Our target is a metal-binding protein from Archaeoglobi.

Here is its sequence, which may be just one domain of the protein: MQKEEVVVLHLVLFHVKRILEEAGIANGHFRAYENLGISPVNINRSKSDHKKAVLLLCKGIAEVFRTNQAKLLQNPRIKESIEMAKIIAH

And here is the starting nanobody, numbered sequentially like the target: EVQLAESGGGLVEPGGSLRLSCAASGRVDRIFLMGWGRQAPGKQRELVATIYRFGETLYVDSVKGRFTISRDNAKNTVYLQMNSLKPEDTAVYYCNAVHRTEDGRLKLSWGQGTQVTVSS

Predicted complex (target, then binder):
Amino acid sequence: MQKEEVVVLHLVLFHVKRILEEAGIANGHFRAYENLGISPVNINRSKSDHKKAVLLLCKGIAEVFRTNQAKLLQNPRIKESIEMAKIIAH
Amino acid sequence: EVQLAESGGGLVEPGGSLRLSCAASGRVDRIFLMGWGRQAPGKQRELVATIYRFGETLYVDSVKGRFTISRDNAKNTVYLQMNSLKPEDTAVYYCNAVHRTEDGRLKLSWGQGTQVTVSS
């Protein structure tokens, strides 16, 4: 995966995190991501930094979805972002 | 394809304001997010602000509280309202978009740029 694609994935997954936070169900599952201190807008950070950020976002999203997957996937904002992330990962 | 056209750059005094515009055209139905980046002389391009399809926003720390990104969906246009401008905001500002290409990939595309100069 090229660096540009990793940065785009970071932007997409950050959007999912923000939606979950607005819904009040993030529940601290993104603390490790936040402690990393890497924002998707920091595009000059290394490919490796963005990959680490993406991994931590995936972990946090998975924890939130474990109990609410069906309901969350009916949210059109979440559904769109997850579909975009799947396109990149293939 | 997606085309991006920036406007609104210029010369302004420190503490002043400018509003940048970016009109998107072409396959605008494929755009997931739009935003702004900038490149100052001798520096790498950086992202400044992003607005997602459903209205959520993201800013780089150096512009939070001073810059506001917004969107007019009817016109497929995003705006960057820049207030309390500082000399260090001097840069070429580029509109950008993340969009789906014809072959189904996601791409980050950039416009031609508009110059913003903050100087006394």
């Amino acid at each position: 995966m090229q660096k540009e694609e990793v940065v785009v994935l970071h932007l997409v997954l950050f959007h999912v995190k923000r939606i979950l936070e607005e819904a009040g169900i993030a529940n601290g599952h993104f603390r490790a991501y936040e402690n990393l201190g890497i924002s998707p807008v920091n595009i000059n950070r290394s490919k490796s930094d963005h990959k680490k950020a993406v991994l931590l976002l995936c972990k946090g999203i998975a924890e939130v979805f474990r109990t609410n997957q069906a309901k969350l996937l009916q949210n059109p904002r979440i559904k769109e972002s997850i579909e975009m992330a799947k396109i990149i990962a293939h | 394809e997606v085309q991006l056209a920036e406007s609104g750059g210029g010369l302004v005094e420190p503490g002043g304001s400018l509003r940048l515009s970016c009109a998107a055209s072409g396959r605008v139905d494929r755009i997931f997010l739009m935003g702004w980046g900038r490149q100052a002389p001798g520096k790498q391009r950086e992202l400044v602000a992003t607005i997602y399809r459903f209205g959520e926003t993201l800013y780089v720390d150096s512009v939070k509280g001073r810059f506001t990104i917004s969107r007019d969906n009817a016109k497929n246009t995003v705006y960057l309202q820049m207030n309390s401008l500082k000399p260090e905001d001097t840069a070429v500002y580029y509109c950008n978009a993340v969009h789906r290409t014809e072959d189904g990939r996601l791409k980050l595309s950039w416009g031609q740029g508009t110059q913003v100069t903050v100087s006394s």

Every structure and outcome we discuss comes from computational prediction, not from measurement.

We begin with two substitutions in the binder's CDR2, Y52->N and F54->I. Y52 lies against the target's L11 and H15 and hydrogen-bonds to the backbone of L11, while F54 rests on the target's P76 and R77. Seemingly, this variant's predicted affinity is about the same as that of the starting design, which remains our template, the best design so far. N52 lets go of L11 but hydrogen-bonds to H15, and I54 touches the target's I19 and R77. Nearby, the binder's L33 picks up the target's L11, V12 and H15, while the binder's E56 loses its salt bridge to R77. Gains and losses may cancel, though we cannot separate the two substitutions.

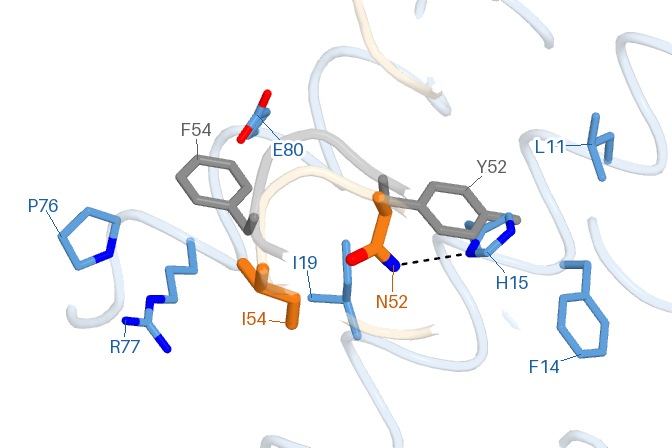
Y52->N and F54->I near the target's L11, H15, I19, P76 and R77, with old side chains in gray, new ones in orange and target residues in blue. These views use one predicted model apiece and draw its polar contacts as dashes; the description keeps to bonds found in a majority of the models.

Now take Y52->L alone, replacing the same tyrosine that holds the target's L11 and H15. For this binder, the substitution is predicted to hinder binding. Leucine keeps only H15. The binder's L33 and T50 make new contacts with L11, but its F32 slips off the target's V12 and S81. Tyrosine and asparagine can both offer a side-chain hydrogen bond and leucine cannot, which may be the difference.

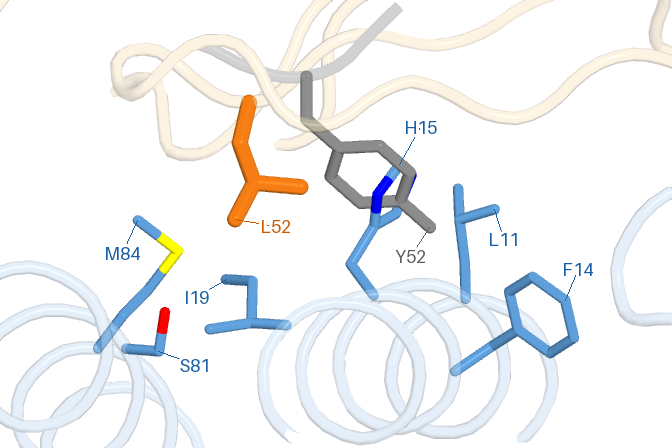
Y52->L beside the target's L11, F14 and H15.

The next step is G104->A in CDR3, where the glycine only grazes the target's I87. In the model, this appears to have no real effect on binding, so we keep the template. Alanine is just as marginal a neighbor of I87, and its methyl group presumably finds little to bury itself against.

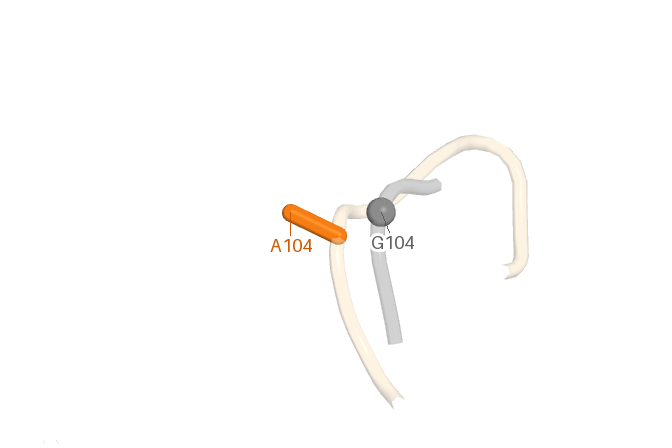
G104->A, with no target residue near enough to be drawn.

Back in CDR2, we have L58->Y. This leucine sits between the target's helical F14 and its loop residues P40 and V41. Predicted binding worsens. Tyrosine keeps F14 and V41 but loses P40, and the binder's Y52 no longer packs against L11, although its L47 now does. A long, rigid ring probably fits this junction less well than a branched aliphatic side chain, and disturbs its neighbors.

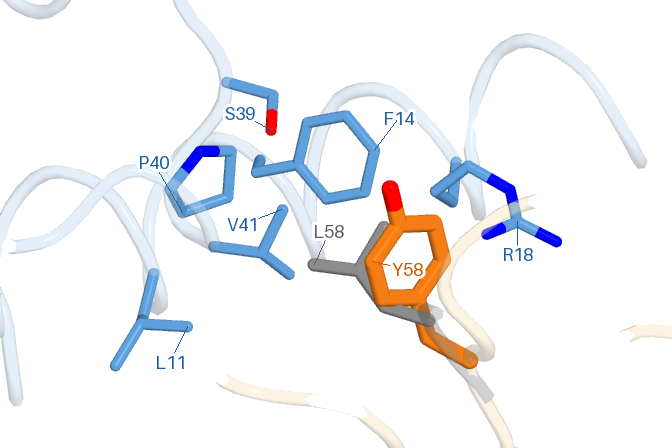
L58->Y among the target's F14, R18, P40 and V41.

Here we combine Y52->F with R105->S. Y52 supplies that hydrogen bond to the target's L11 backbone, and R105, in CDR3, forms a salt bridge with the target's E5. The variant's computed affinity is lower than the template's. F52 still lies against L11 and H15, but without the hydrogen bond, and S105 gives up the salt bridge and merely brushes the target's I87. The binder's F32 also loses E80 and S81. Each substitution removes a polar interaction, so either could be responsible.

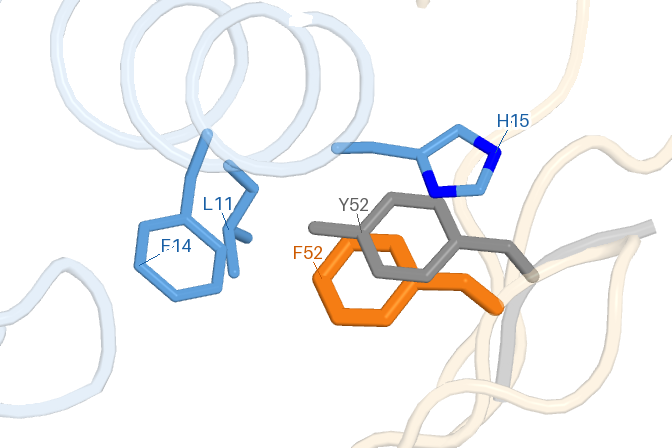
Y52->F against the target's L11, F14 and H15.

Another pair is R53->Y with Y59->Q, both in CDR2. R53 leans on the target's E80 and forms a salt bridge with it, while Y59 hardly reaches the target's V41. For this binder, the pair is expected to hinder binding. Y53 turns to the target's M84, and Q59 has no stable partner. The binder's L106 loses M84, and its F32 loses E80 and S81. The missing charge pair and crowding around M84 are plausible causes, but we cannot rule out a role for position 59.

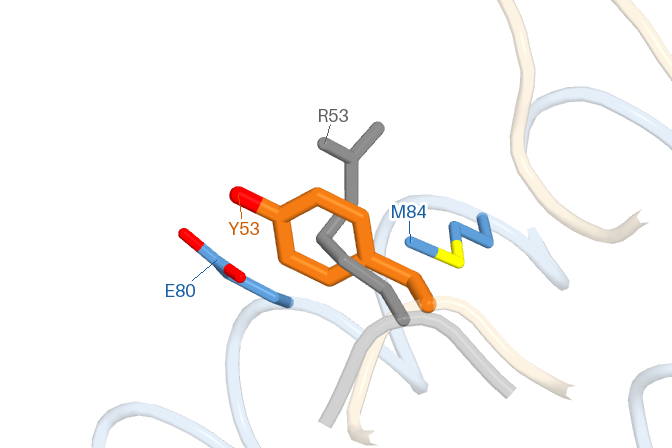
R53->Y near the target's E80 and M84.

We move to L106->I in CDR3, where the leucine touches a hydrophobic patch made of the target's V8, M84 and I88. This appears to improve modelled binding, and the variant becomes the template. Isoleucine keeps M84 and I88 and trades V8 for I87. The two side chains are equal in size and similarly nonpolar, so the likely explanation is shape: branching closer to the backbone may suit this helical surface better.

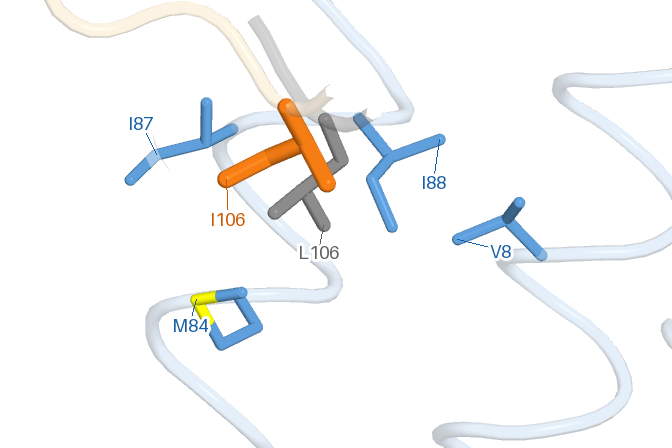
L106->I with the target's V8, M84, I87 and I88.

On that template we try Y52->F by itself. The tyrosine still has its ring on the target's L11 and H15 and its hydrogen bond to the L11 backbone. Predicted binding worsens. Phenylalanine keeps the ring contacts, and the hydrogen bond is the only interaction that disappears. This is a clean comparison, and it suggests that the hydroxyl itself matters, probably by satisfying a backbone group that the binder shields from water.

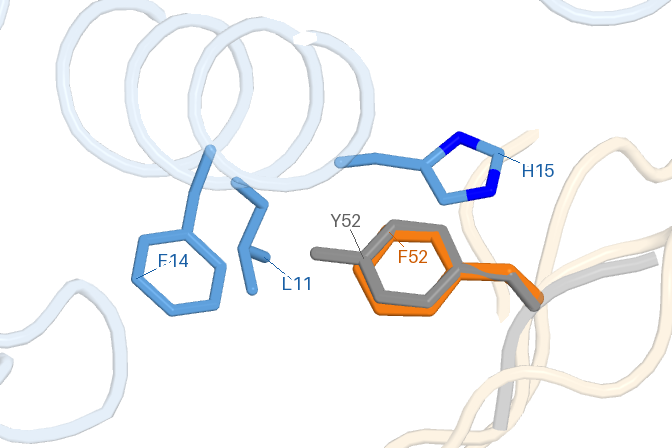
Y52->F alongside the target's L11, F14 and H15.

Let's turn to CDR1 and F32->L. The phenylalanine spans the target's V12, E80, S81 and M84, bridging two helical stretches far apart in sequence. Seemingly, the variant's predicted affinity is lower than the template's. Leucine reaches only M84, and the binder's E56 stops packing against the target's H15. Being hydrophobic is apparently not enough here without the reach of a ring.

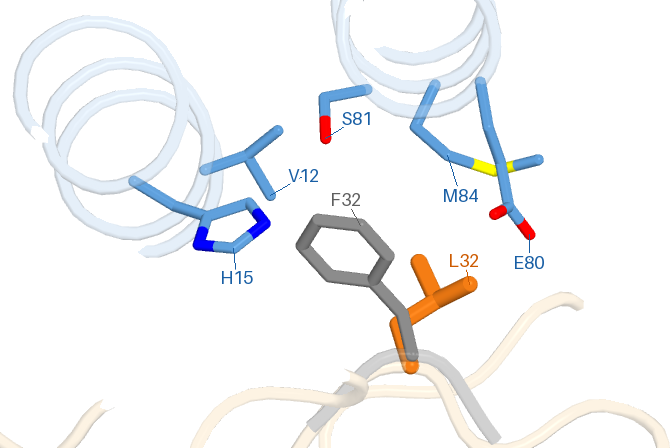
F32->L facing the target's V12, H15, E80, S81 and M84.

At the same position comes F32->Y, again replacing the ring that covers the target's V12, E80, S81 and M84. For this binder, it is predicted to help binding, and we carry it forward with I106. Tyrosine preserves all that packing and adds hydrogen bonds to the target's H15 and S81. The hydroxyl seems to land where polar partners are already waiting, tying the two helical stretches together at no cost in fit.

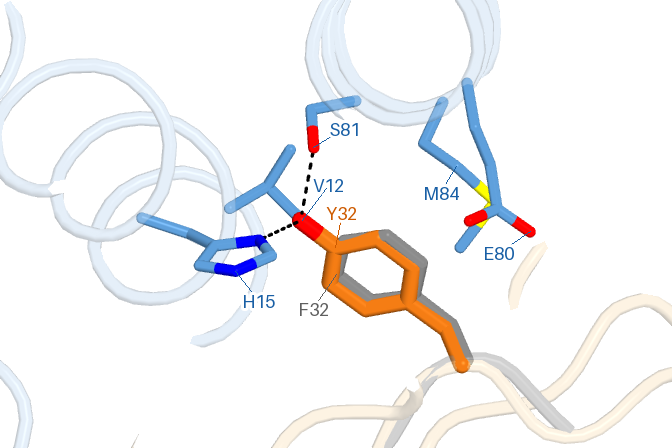
F32->Y facing the target's V12, H15, E80, S81 and M84.

Next is Y32->V, which replaces the tyrosine with its broad packing and its hydrogen bonds to the target's H15 and S81. This appears to impair predicted binding severely. Valine touches only M84, and the binder's L33 loses the contact it has with L11 in this template. A backbone hydrogen bond from the binder's L108 to the target's E4 does not make up for it. Such a short side chain probably leaves both a gap and unsatisfied polar groups.

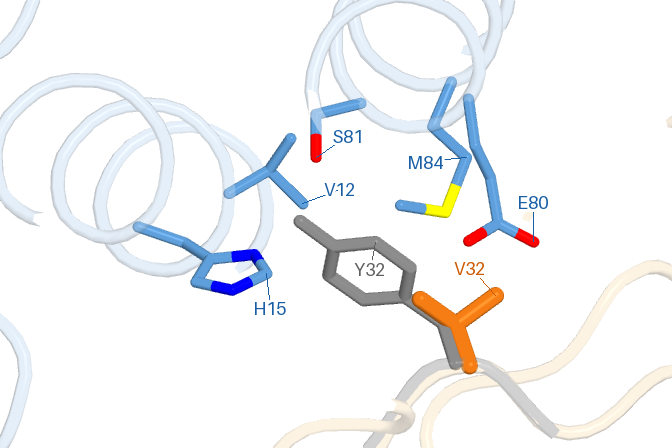
Y32->V with the target's V12, H15, E80, S81 and M84.

Now we pair Y32->L with F54->Q. Y32 makes the contacts we just saw, and F54 at this point rests on the target's R77. Computed binding worsens sharply. L32 keeps only M84, Q54 just skims the target's E80, and the whole binder shifts. Its contacts with the target's L11, R18 and P40, through L33, T57 and L58 respectively, fall away, although its R105 gains a salt bridge to E5. The loss fits what we have seen with aliphatic residues at 32, but glutamine's share is unknown.

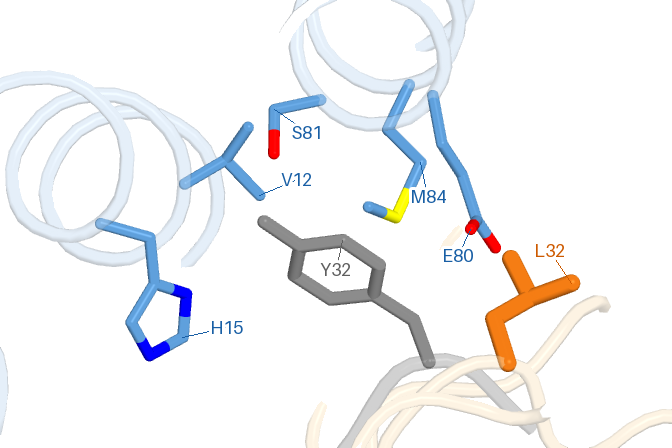
Y32->L with the target's V12, H15, E80, S81 and M84.

In CDR3, consider R100->L. In the current template this arginine is only in glancing contact with the target's I87. The variant's predicted affinity is about the same as the template's, and it is not kept. Leucine does no more than graze I87 either. When exchanging a charge for a hydrophobic group matters so little, the position is probably peripheral.

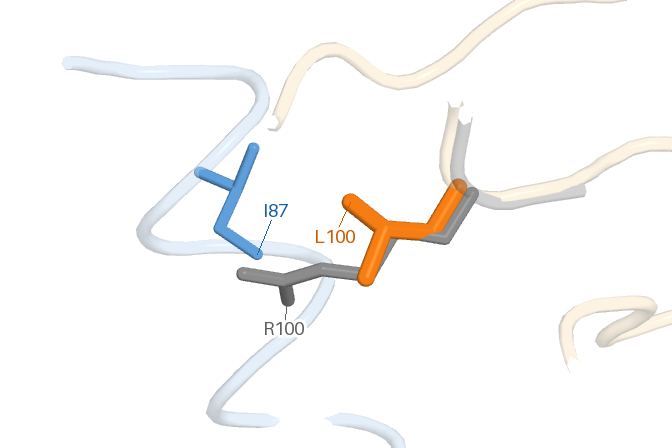
R100->L near the target's I87.

Further along the loop is L108->F, where the leucine lies against the target's E4. For this binder, the substitution is binding-neutral in the prediction, so leucine stays. Phenylalanine touches both E4 and V8, and the binder's R100 picks up the target's M84. The added contacts bring no evident benefit, and the contacts alone don't tell us why.

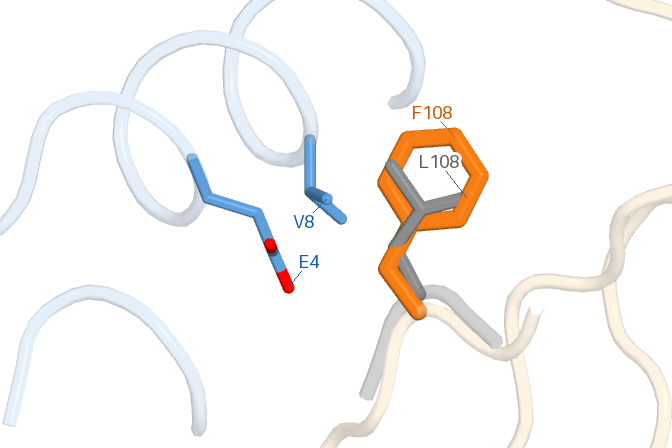
L108->F beside the target's E4 and V8.

We return to CDR2 for T50->W. This small threonine barely reaches the target's L11 and V41. The substitution appears to impair modelled binding greatly. Tryptophan does pack against L11, but the binder's L33 loses that same residue, and its Y32 stops packing against S81. The bulky indole probably intrudes on a space that neighboring side chains already use well.

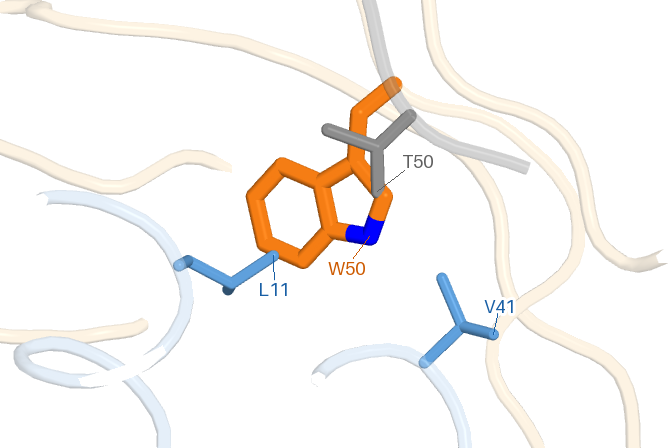
T50->W with the target's L11 and V41.

The following step combines F54->W with Y59->F. F54 rests on the target's R77, and Y59 is only loosely next to the target's V41. Predicted binding improves, and both substitutions join the template. W54 spreads over the target's H15, P76 and R77 and hydrogen-bonds to E80, whereas F59 stays as distant from V41 as tyrosine was. A larger ring with an NH donor suits that mixed surface, so the contacts point to tryptophan, but neither substitution is tested alone.

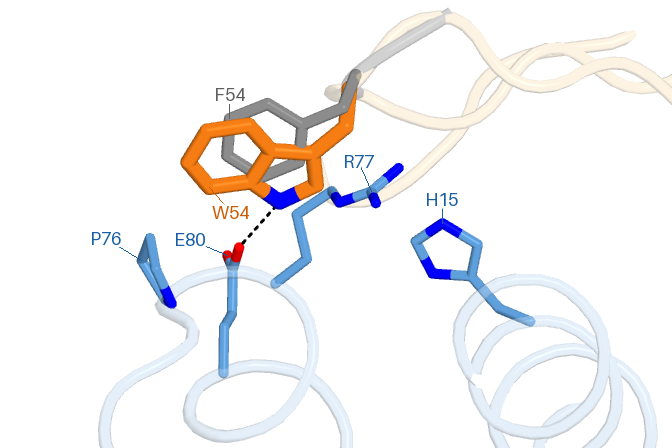
F54->W among the target's H15, P76, R77 and E80.

In CDR1 we try L33->V, where the leucine packs against the target's L11. Seemingly, this variant's computed affinity is lower than the template's. Valine makes no lasting contact with the target. It is just as nonpolar in character but shorter, and probably cannot reach L11.

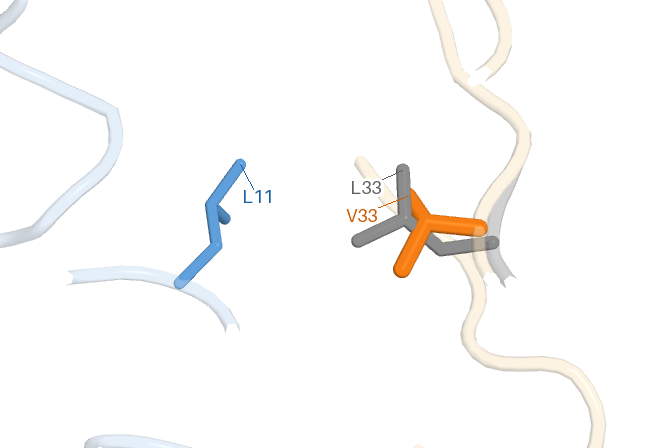
L33->V near the target's L11.

Then comes T50->Q, replacing the threonine at the fringe of the target's L11 and V41. For this binder, it is predicted to be about neutral, and the template stands. Glutamine remains at the fringe of both, and the binder's L33 loses its contact with L11. A flexible side chain may find room where tryptophan cannot. Notice, too, that losing the L33 contact does not always carry a penalty.

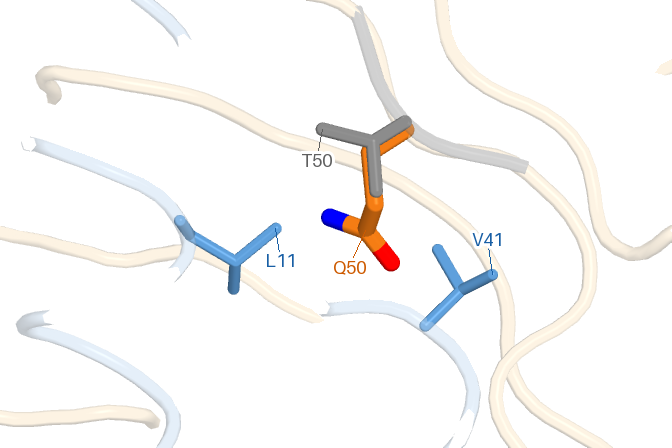
T50->Q with the target's L11 and V41.

We also have L33->N, again replacing the leucine that lies against the target's L11. This appears to impair predicted binding. Asparagine makes only faint contact with L11. Together with valine, it suggests that position 33 needs both length and nonpolar character, perhaps to support neighboring binder residues as well as to touch the target.

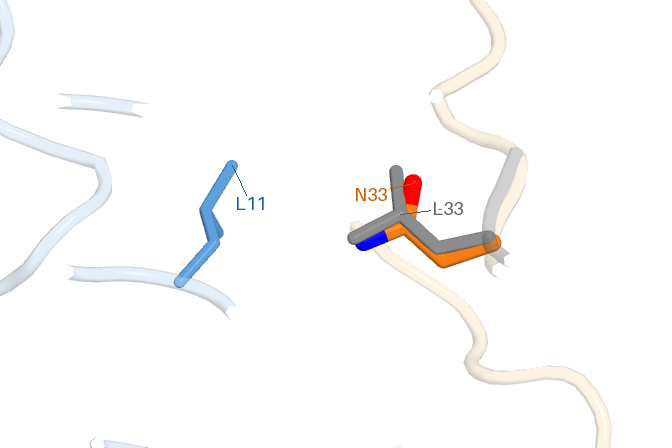
L33->N near the target's L11.

The best design overall therefore carries F32->Y, F54->W, Y59->F and L106->I. It has a confidently modelled interface and is predicted to bind far better than the starting nanobody.

Its sequence is: EVQLAESGGGLVEPGGSLRLSCAASGRVDRIYLMGWGRQAPGKQRELVATIYRWGETLFVDSVKGRFTISRDNAKNTVYLQMNSLKPEDTAVYYCNAVHRTEDGRIKLSWGQGTQVTVSS

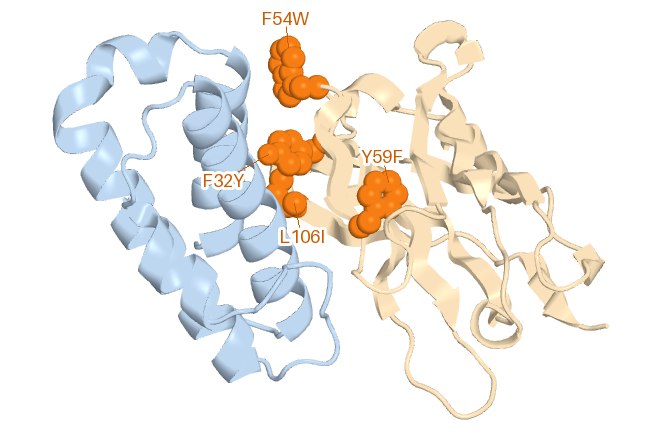
The final complex, with the target in pale blue, the binder in pale orange and the side chains that differ from the start as orange spheres.

So what does this target want from a binder? The predictions favor aromatic side chains that also make hydrogen bonds around the target's H15. That means tyrosine at binder position 32, covering V12, E80, S81 and M84 and bonding to H15 and S81, and tyrosine at 52, bonding to the L11 backbone. Tryptophan at 54, lying over P76 and R77 and bonding to E80, is also favored, though only tested together with F59, and so is keeping R53 opposite E80, again on evidence from a paired change.

Around these, the predictions favor aliphatic residues of the right shape: leucine at 33 against the target's L11, leucine at 58 between F14, P40 and V41, and isoleucine at 106 on M84, I87 and I88. Positions 100, 104 and 108 tolerate the substitutions tried but gain nothing from them. What the predictions advise against is losing the ring at 32, removing hydrogen bonding at 52, shortening 33 or making it polar, and forcing a bulky ring into 50 or 58.